# Mutating a nanobody against a helix-turn-helix domain protein

The target is a helix-turn-helix domain protein, possibly a single domain of it, with this sequence: MSKTDGEKIREIREAEGMGRQEFSEVTGIKKQTLISTETGRMTCSLKTVRQITAVFPKYRMWLVDNQVDEEKGQINPEIEKARRELKQTGTDTN

The starting binder is a 123-residue nanobody: EVQLVESGGGLVQPGGSLRLSCAASGFISGILFMGWFRQAPGQEREFVALIYVKSGITDYSDSARGRFTISRDNAKNTVYLQMNSLKPEDTGVYFCAAIRAVSSRTGRFKHYWGQGTQVTVSS

The site is a helical stretch of the target from E78 to G90, together with a loop around E70. It mixes nonpolar residues (I79, A82, L86) with charged ones (R83, E85, K87). The nanobody meets it with its framework and its three binding loops, CDR1 to CDR3. Residues are numbered sequentially along each chain, not by an antibody scheme.

Every structure and binding outcome here is computed, not measured. Each design is made from, and compared with, the best so far, called the reference. Mutations are always in the binder.

1. L32F, I57F and G107S change one residue in each CDR, and the originals only graze target A82, E70 and K81, respectively. Does this variant gain or lose affinity? Prediction: It loses a great deal. No reliable binding pose emerges. The larger side chains may crowd the rim of the interface, but no single mutation can be blamed.

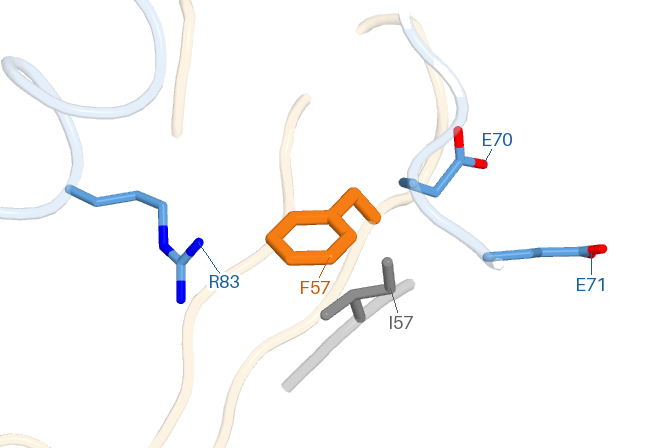
I57F near target E70, E71 and R83, with the old side chain gray, the new one orange and target residues blue. Only one of the repeated predictions is pictured each time, with dashes for its possible hydrogen bonds; the text goes by what most predictions agree on, which may be fewer bonds.

2. Binder F33, in CDR1, rests against target I79, A82 and R83. Binder Y52, in CDR2, touches target I79 and hydrogen-bonds to E70. Do F33R and Y52F leave binding intact? Prediction: No, they impair it severely. The nanobody has no dependable placement. Arginine may be repelled by target R83, and phenylalanine lacks tyrosine's hydrogen-bonding hydroxyl.

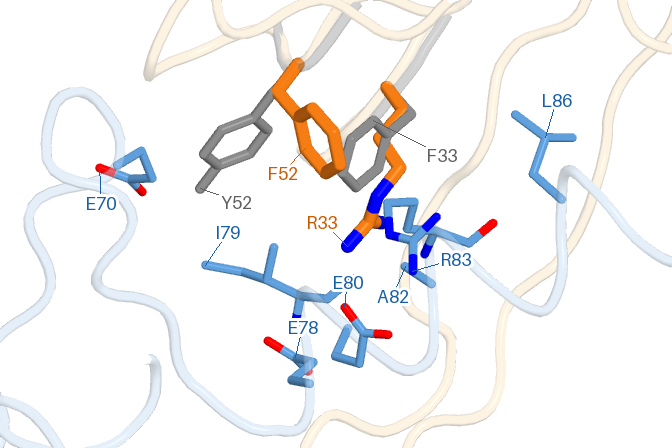
F33R and Y52F laid onto the reference pose, with target E70, I79, A82 and R83.

3. F33D and Y52P replace the same two aromatics beside target I79, while D59E lengthens a CDR2 residue that forms salt bridges with target R83 and K87. Would this variant bind better or worse than the reference? Prediction: Neither; about the same, so the reference stays. In a shifted pose, D33 forms a salt bridge with target R83, P52 touches that arginine, and E59 pairs only with target K87. Binder L32, K54 and A97 gain contacts as others lose some. The new pairing and packing may offset the missing rings.

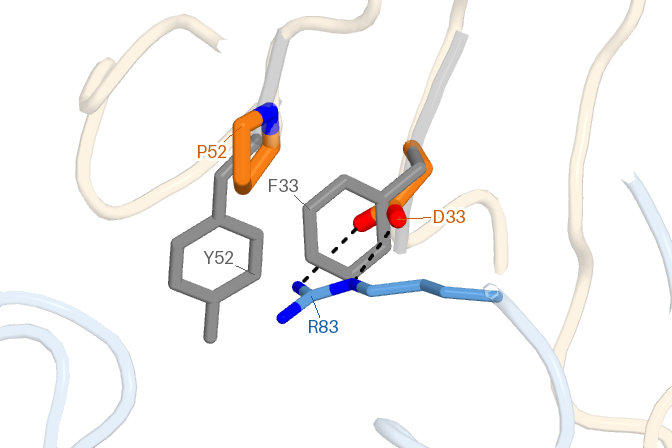
F33D and Y52P beside target R83, with the old binder laid onto the new pose.

4. In CDR1, I28 has no lasting contact, while F33 covers target I79, A82 and R83. What is the impact of I28T and F33M on binding strength? Prediction: It decreases sharply. No convincing complex forms. Methionine is nonpolar but flexible, and may be a poor substitute for a flat ring against the helix.

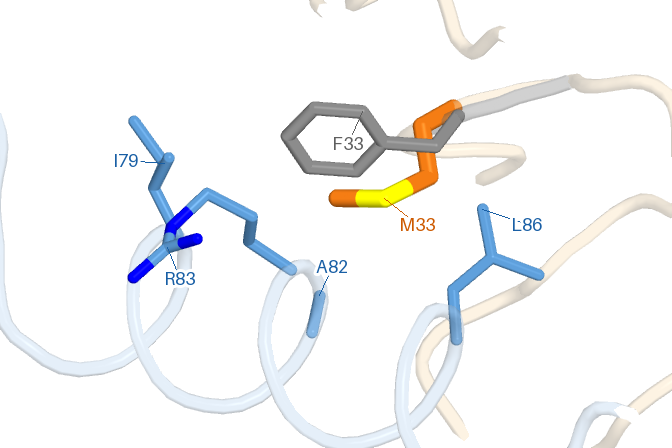
F33M among target I79, A82, R83 and L86.

5. Binder L32 brushes target A82, and L50, in CDR2, lies against target R83 and K87. Does the variant with L32R and L50R hold on more tightly? Prediction: Seemingly not; its grip loosens greatly. Its position on the target is uncertain. A plausible cause is the positive charge that R50 brings toward two positive target residues, though R32 may contribute.

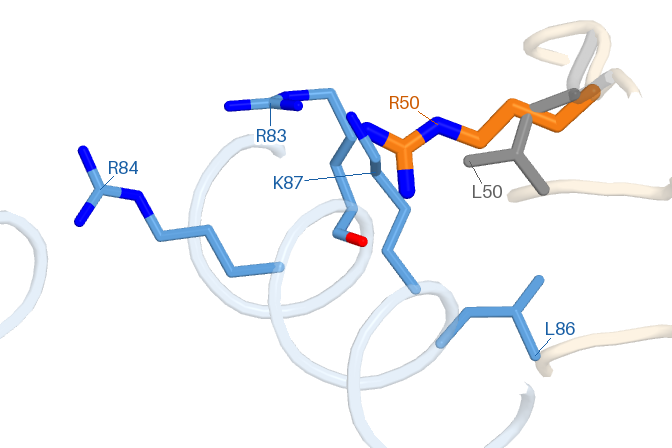
L50R laid onto the reference pose, with target R83, R84, L86 and K87.

6. Binder D59 pairs with target R83 and K87, while H111, in CDR3, hydrogen-bonds to target E85 and touches T89. What happens to binding if we go with D59Y and H111M? Prediction: It gets much weaker. No clear pose is found. Tyrosine cannot keep the salt bridges and methionine is a poor hydrogen-bond partner, so two polar anchors probably go at once.

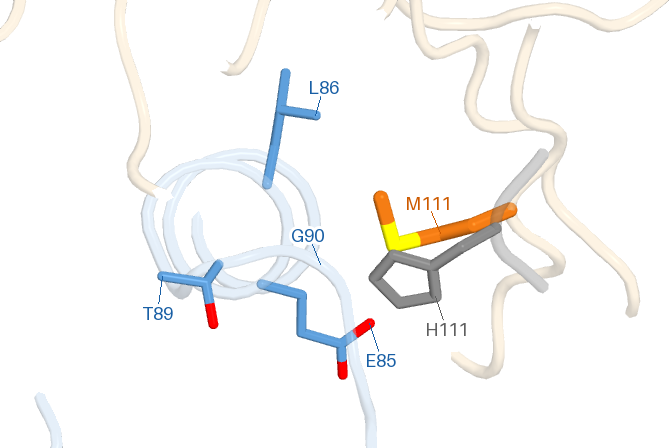
H111M near target E85, L86, T89 and G90.

7. Y52K and S55K replace two CDR2 residues touching target E70, and I99W enlarges a CDR3 residue set against target A82, E85 and L86. Does the variant gain or lose affinity? Prediction: It loses heavily. Although lysines might seem suited to a nearby glutamate, no trustworthy pose results. Tryptophan may be too bulky here, and losing the tyrosine ring may add to the cost.

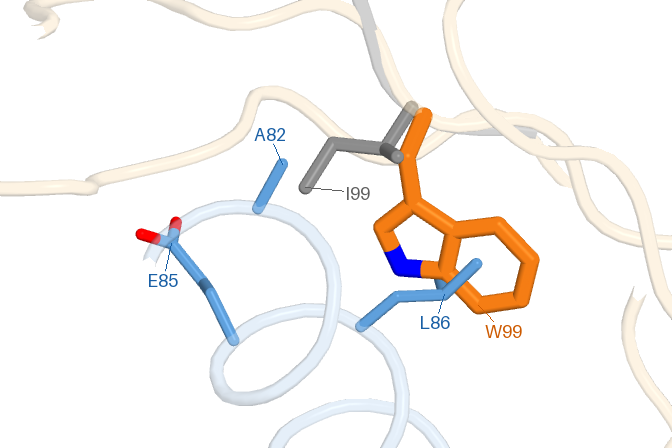
I99W laid onto the reference pose, with target A82, E85 and L86.

8. Binder I57 and S104, the latter in CDR3, skim target E70 and E78, respectively, and D59 bridges target R83 and K87. Do I57A, D59N and S104G leave binding intact? Prediction: Yes, essentially untouched, and the reference stays. A57 and G104 make no stable contact, while N59 hydrogen-bonds to target K87. A small polar side chain apparently can stand in for the charge, at least in this combination.

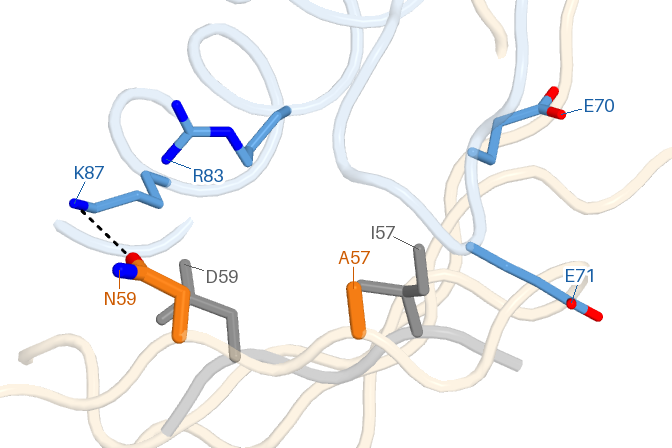
D59N and I57A with target E70, E71, R83 and K87.

9. F33G removes the ring lying on target I79, A82 and R83, and A98K lengthens a CDR3 residue that just reaches target L86. Would this variant bind better or worse? Prediction: Far worse than the reference. It finds no well-defined position. Glycine probably leaves a gap, and lysine may fit poorly at the base of CDR3.

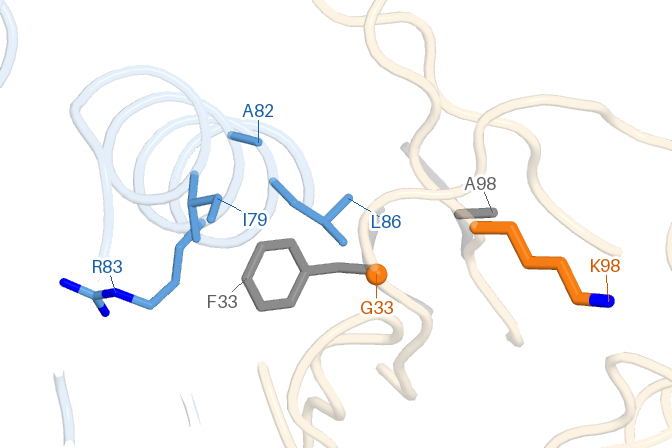
F33G and A98K laid onto the reference pose, with target I79, A82, R83 and L86.

10. Binder I28 in CDR1 and V53 in CDR2 have no lasting contacts, and G107 grazes target K81. What is the impact of I28T, V53I and G107P on binding strength? Prediction: It increases, and this design becomes the reference. None of the new residues steadily touches the target, but the pose shifts. Binder L32 reaches target I79, F33 trades target I79 for L86, and Y52 leaves target E70 and I79 to hydrogen-bond with R83. The effect seems indirect, perhaps through loop shape or proline's stiffness, and cannot be assigned to one mutation.

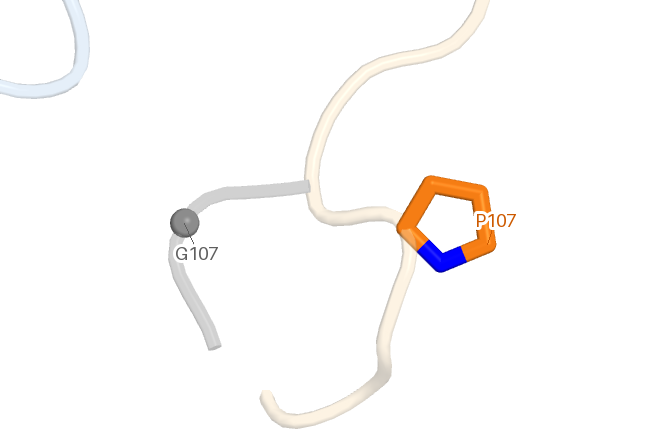
G107P with the old binder laid onto the new pose and no target residue close enough to draw.

11. Binder F33 now sits on target A82, R83 and L86, while Y112, in CDR3, has no regular contact. Does the variant with F33L and Y112R hold on more tightly? Prediction: Seemingly not; its grip loosens drastically. No reliable pose remains. As with methionine, leucine's nonpolar character may not be enough to replace the ring, although R112 could also disturb its loop.

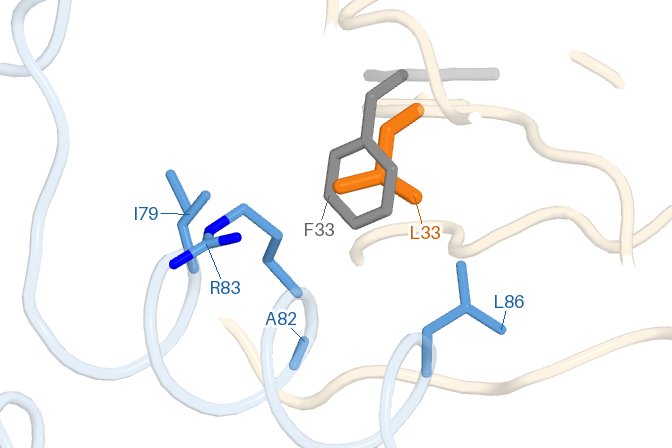
F33L among target I79, A82, R83 and L86.

12. Binder K54, in CDR2, lies against target E70 and E71, and I99 against target L86. What happens to binding if we go with K54A and I99T? Prediction: It improves, and both mutations join the reference. A54 still touches both glutamates, suggesting that lysine's charge is dispensable. T99 only brushes target A82 and L86, while binder H111 gains packing and a hydrogen bond with target E85. Threonine may let the histidine settle against the helix, though the two mutations are not tested separately.

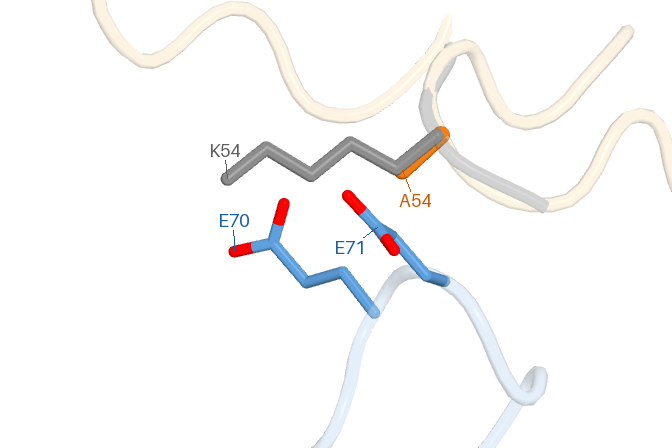
K54A beside target E70 and E71.

13. In CDR3, T99 skims target A82 and L86, F109 covers target E78, I79 and A82, and H111 hydrogen-bonds to target E85 and touches L86. Does the variant with T99F, F109E and H111K gain or lose affinity? Prediction: It loses a great deal. The binder cannot be placed with confidence. Likely contributors are crowding at position 99 and a negative charge replacing a ring near target E78.

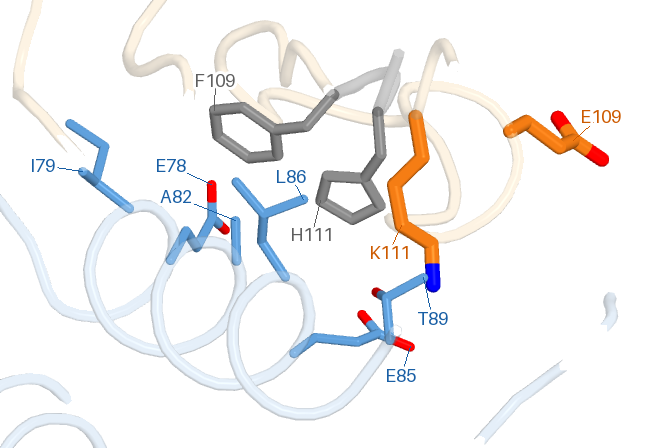
H111K and F109E with target E78, I79, A82, E85, L86 and T89.

14. Binder Y52 leans on and hydrogen-bonds to target R83, and F109 rests on target E78, I79 and A82. Do Y52I and F109M leave binding intact? Prediction: No, they impair it severely. I52 has no steady contact, whereas M109 keeps all three neighbors and binder H111 adds target A82. The lost hold on target R83 is the likelier cause, although methionine may pack less well than phenylalanine.

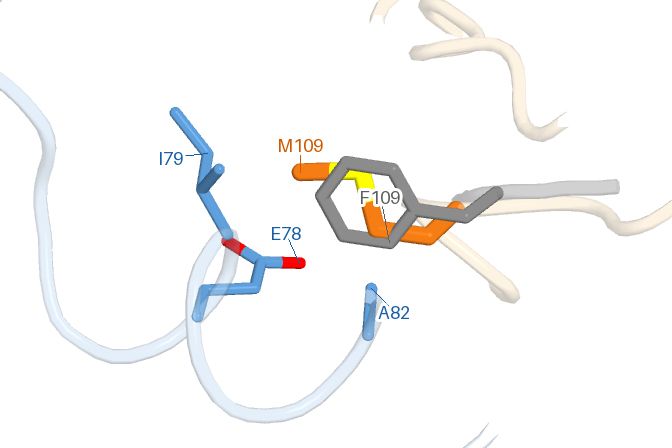
F109M against target E78, I79 and A82.

15. In CDR2, L50 touches target R83, and A54 touches target E70 and E71. Would the variant with L50D and A54H bind better or worse? Prediction: Far worse than the reference. D50 forms a salt bridge with target R83, H54 keeps both glutamate contacts, and binder Y52 gains a hydrogen bond to target E80. However, binder F33 loses target A82 and L86, and binder A97 also loses L86. The new polar bonds apparently fail to repay the lost nonpolar packing.

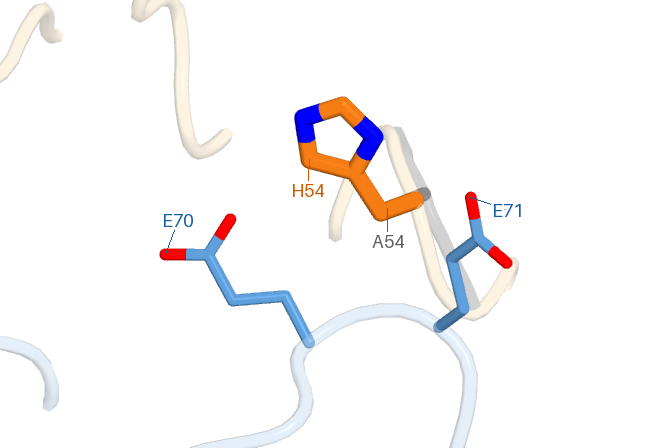
A54H beside target E70 and E71.

16. Binder D59 pairs with target R83 and K87, T99 grazes target A82 and L86, and F109 covers target E78, I79 and A82. What is the impact of D59Y, T99L and F109S on binding strength? Prediction: It decreases sharply. No dependable complex appears. Removing both salt bridges and an aromatic contact probably weakens the hold on two parts of the helix.

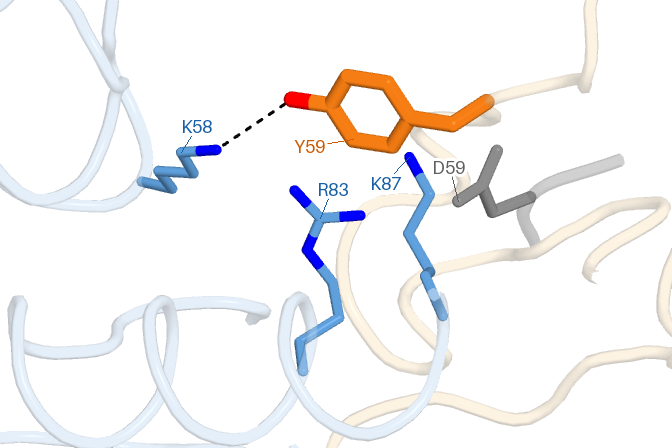
D59Y near target K58, R83 and K87.

17. Binder Y52 hydrogen-bonds to target R83, while P107 has no stable contact. Does the variant with Y52E and P107R hold on more tightly? Prediction: Seemingly not; its grip loosens. Despite their complementary charges, E52 scarcely reaches target R83 and R107 only brushes target E78. Binder F33 trades target L86 for I79. Such glancing contacts probably cannot replace tyrosine's packing and hydrogen bond.

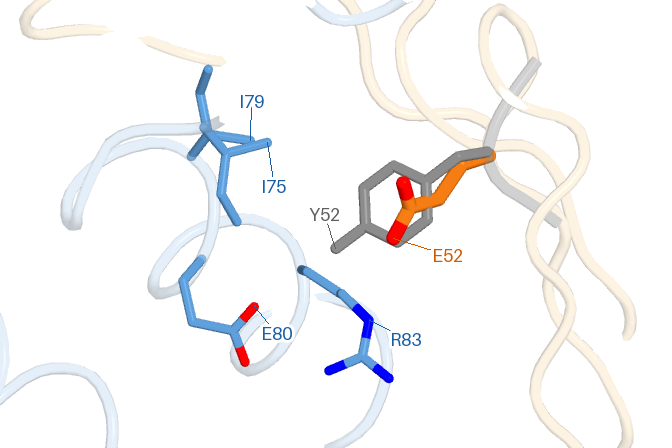
Y52E with target I75, I79, E80 and R83.

18. Binder L50 rests on target R83, D59 bridges target R83 and K87, and P107 has no steady partner. What happens to binding if we go with L50Y, D59I and P107M? Prediction: It gets much weaker. No clear pose emerges. Isoleucine offers the two positive target residues no polar partner, and tyrosine may crowd the same spot.

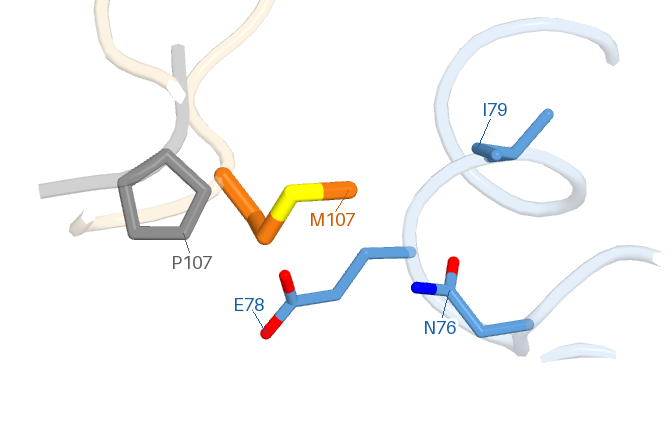
P107M near target N76, E78 and I79.

The best overall is design 12, which carries I28T, V53I, K54A, I99T and G107P and is predicted to bind far better than the start, with a confidently modelled interface. Its sequence is: EVQLVESGGGLVQPGGSLRLSCAASGFTSGILFMGWFRQAPGQEREFVALIYIASGITDYSDSARGRFTISRDNAKNTVYLQMNSLKPEDTGVYFCAATRAVSSRTPRFKHYWGQGTQVTVSS

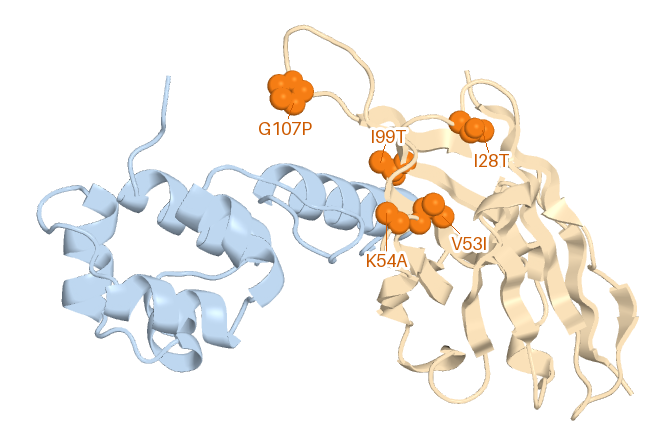
The final complex, with the target pale blue, the binder pale orange and side chains that differ from the start as orange spheres.

The predictions favor a binder that covers the nonpolar face of the target helix with aromatic and other nonpolar side chains. Binder F33 lies on target A82, R83 and L86, and F109 on target E78, I79 and A82, with binder L32 and A97 alongside. Framework F37, F47 and W113, never varied here, cover the patch formed by target L86, K87 and G90.

Around that core, they favor well-placed polar partners: binder Y52 for target R83, H111 for target E85, and D59 for target R83 and K87. Glutamate or asparagine at position 59 is tolerated in the combinations tried. Small side chains at binder positions 54 and 99 and proline at 107 belong to the favored design, though each arrives with other mutations.

The predictions generally disfavor positive charge facing target R83, large side chains at binder position 99, tyrosine or isoleucine at 59, and replacement of binder L50 or the rings at 33, 52 and 109. One design with D33 and P52 breaks even in a different pose, but a new salt bridge is no guarantee of stronger predicted binding, especially when packing on target L86 is lost.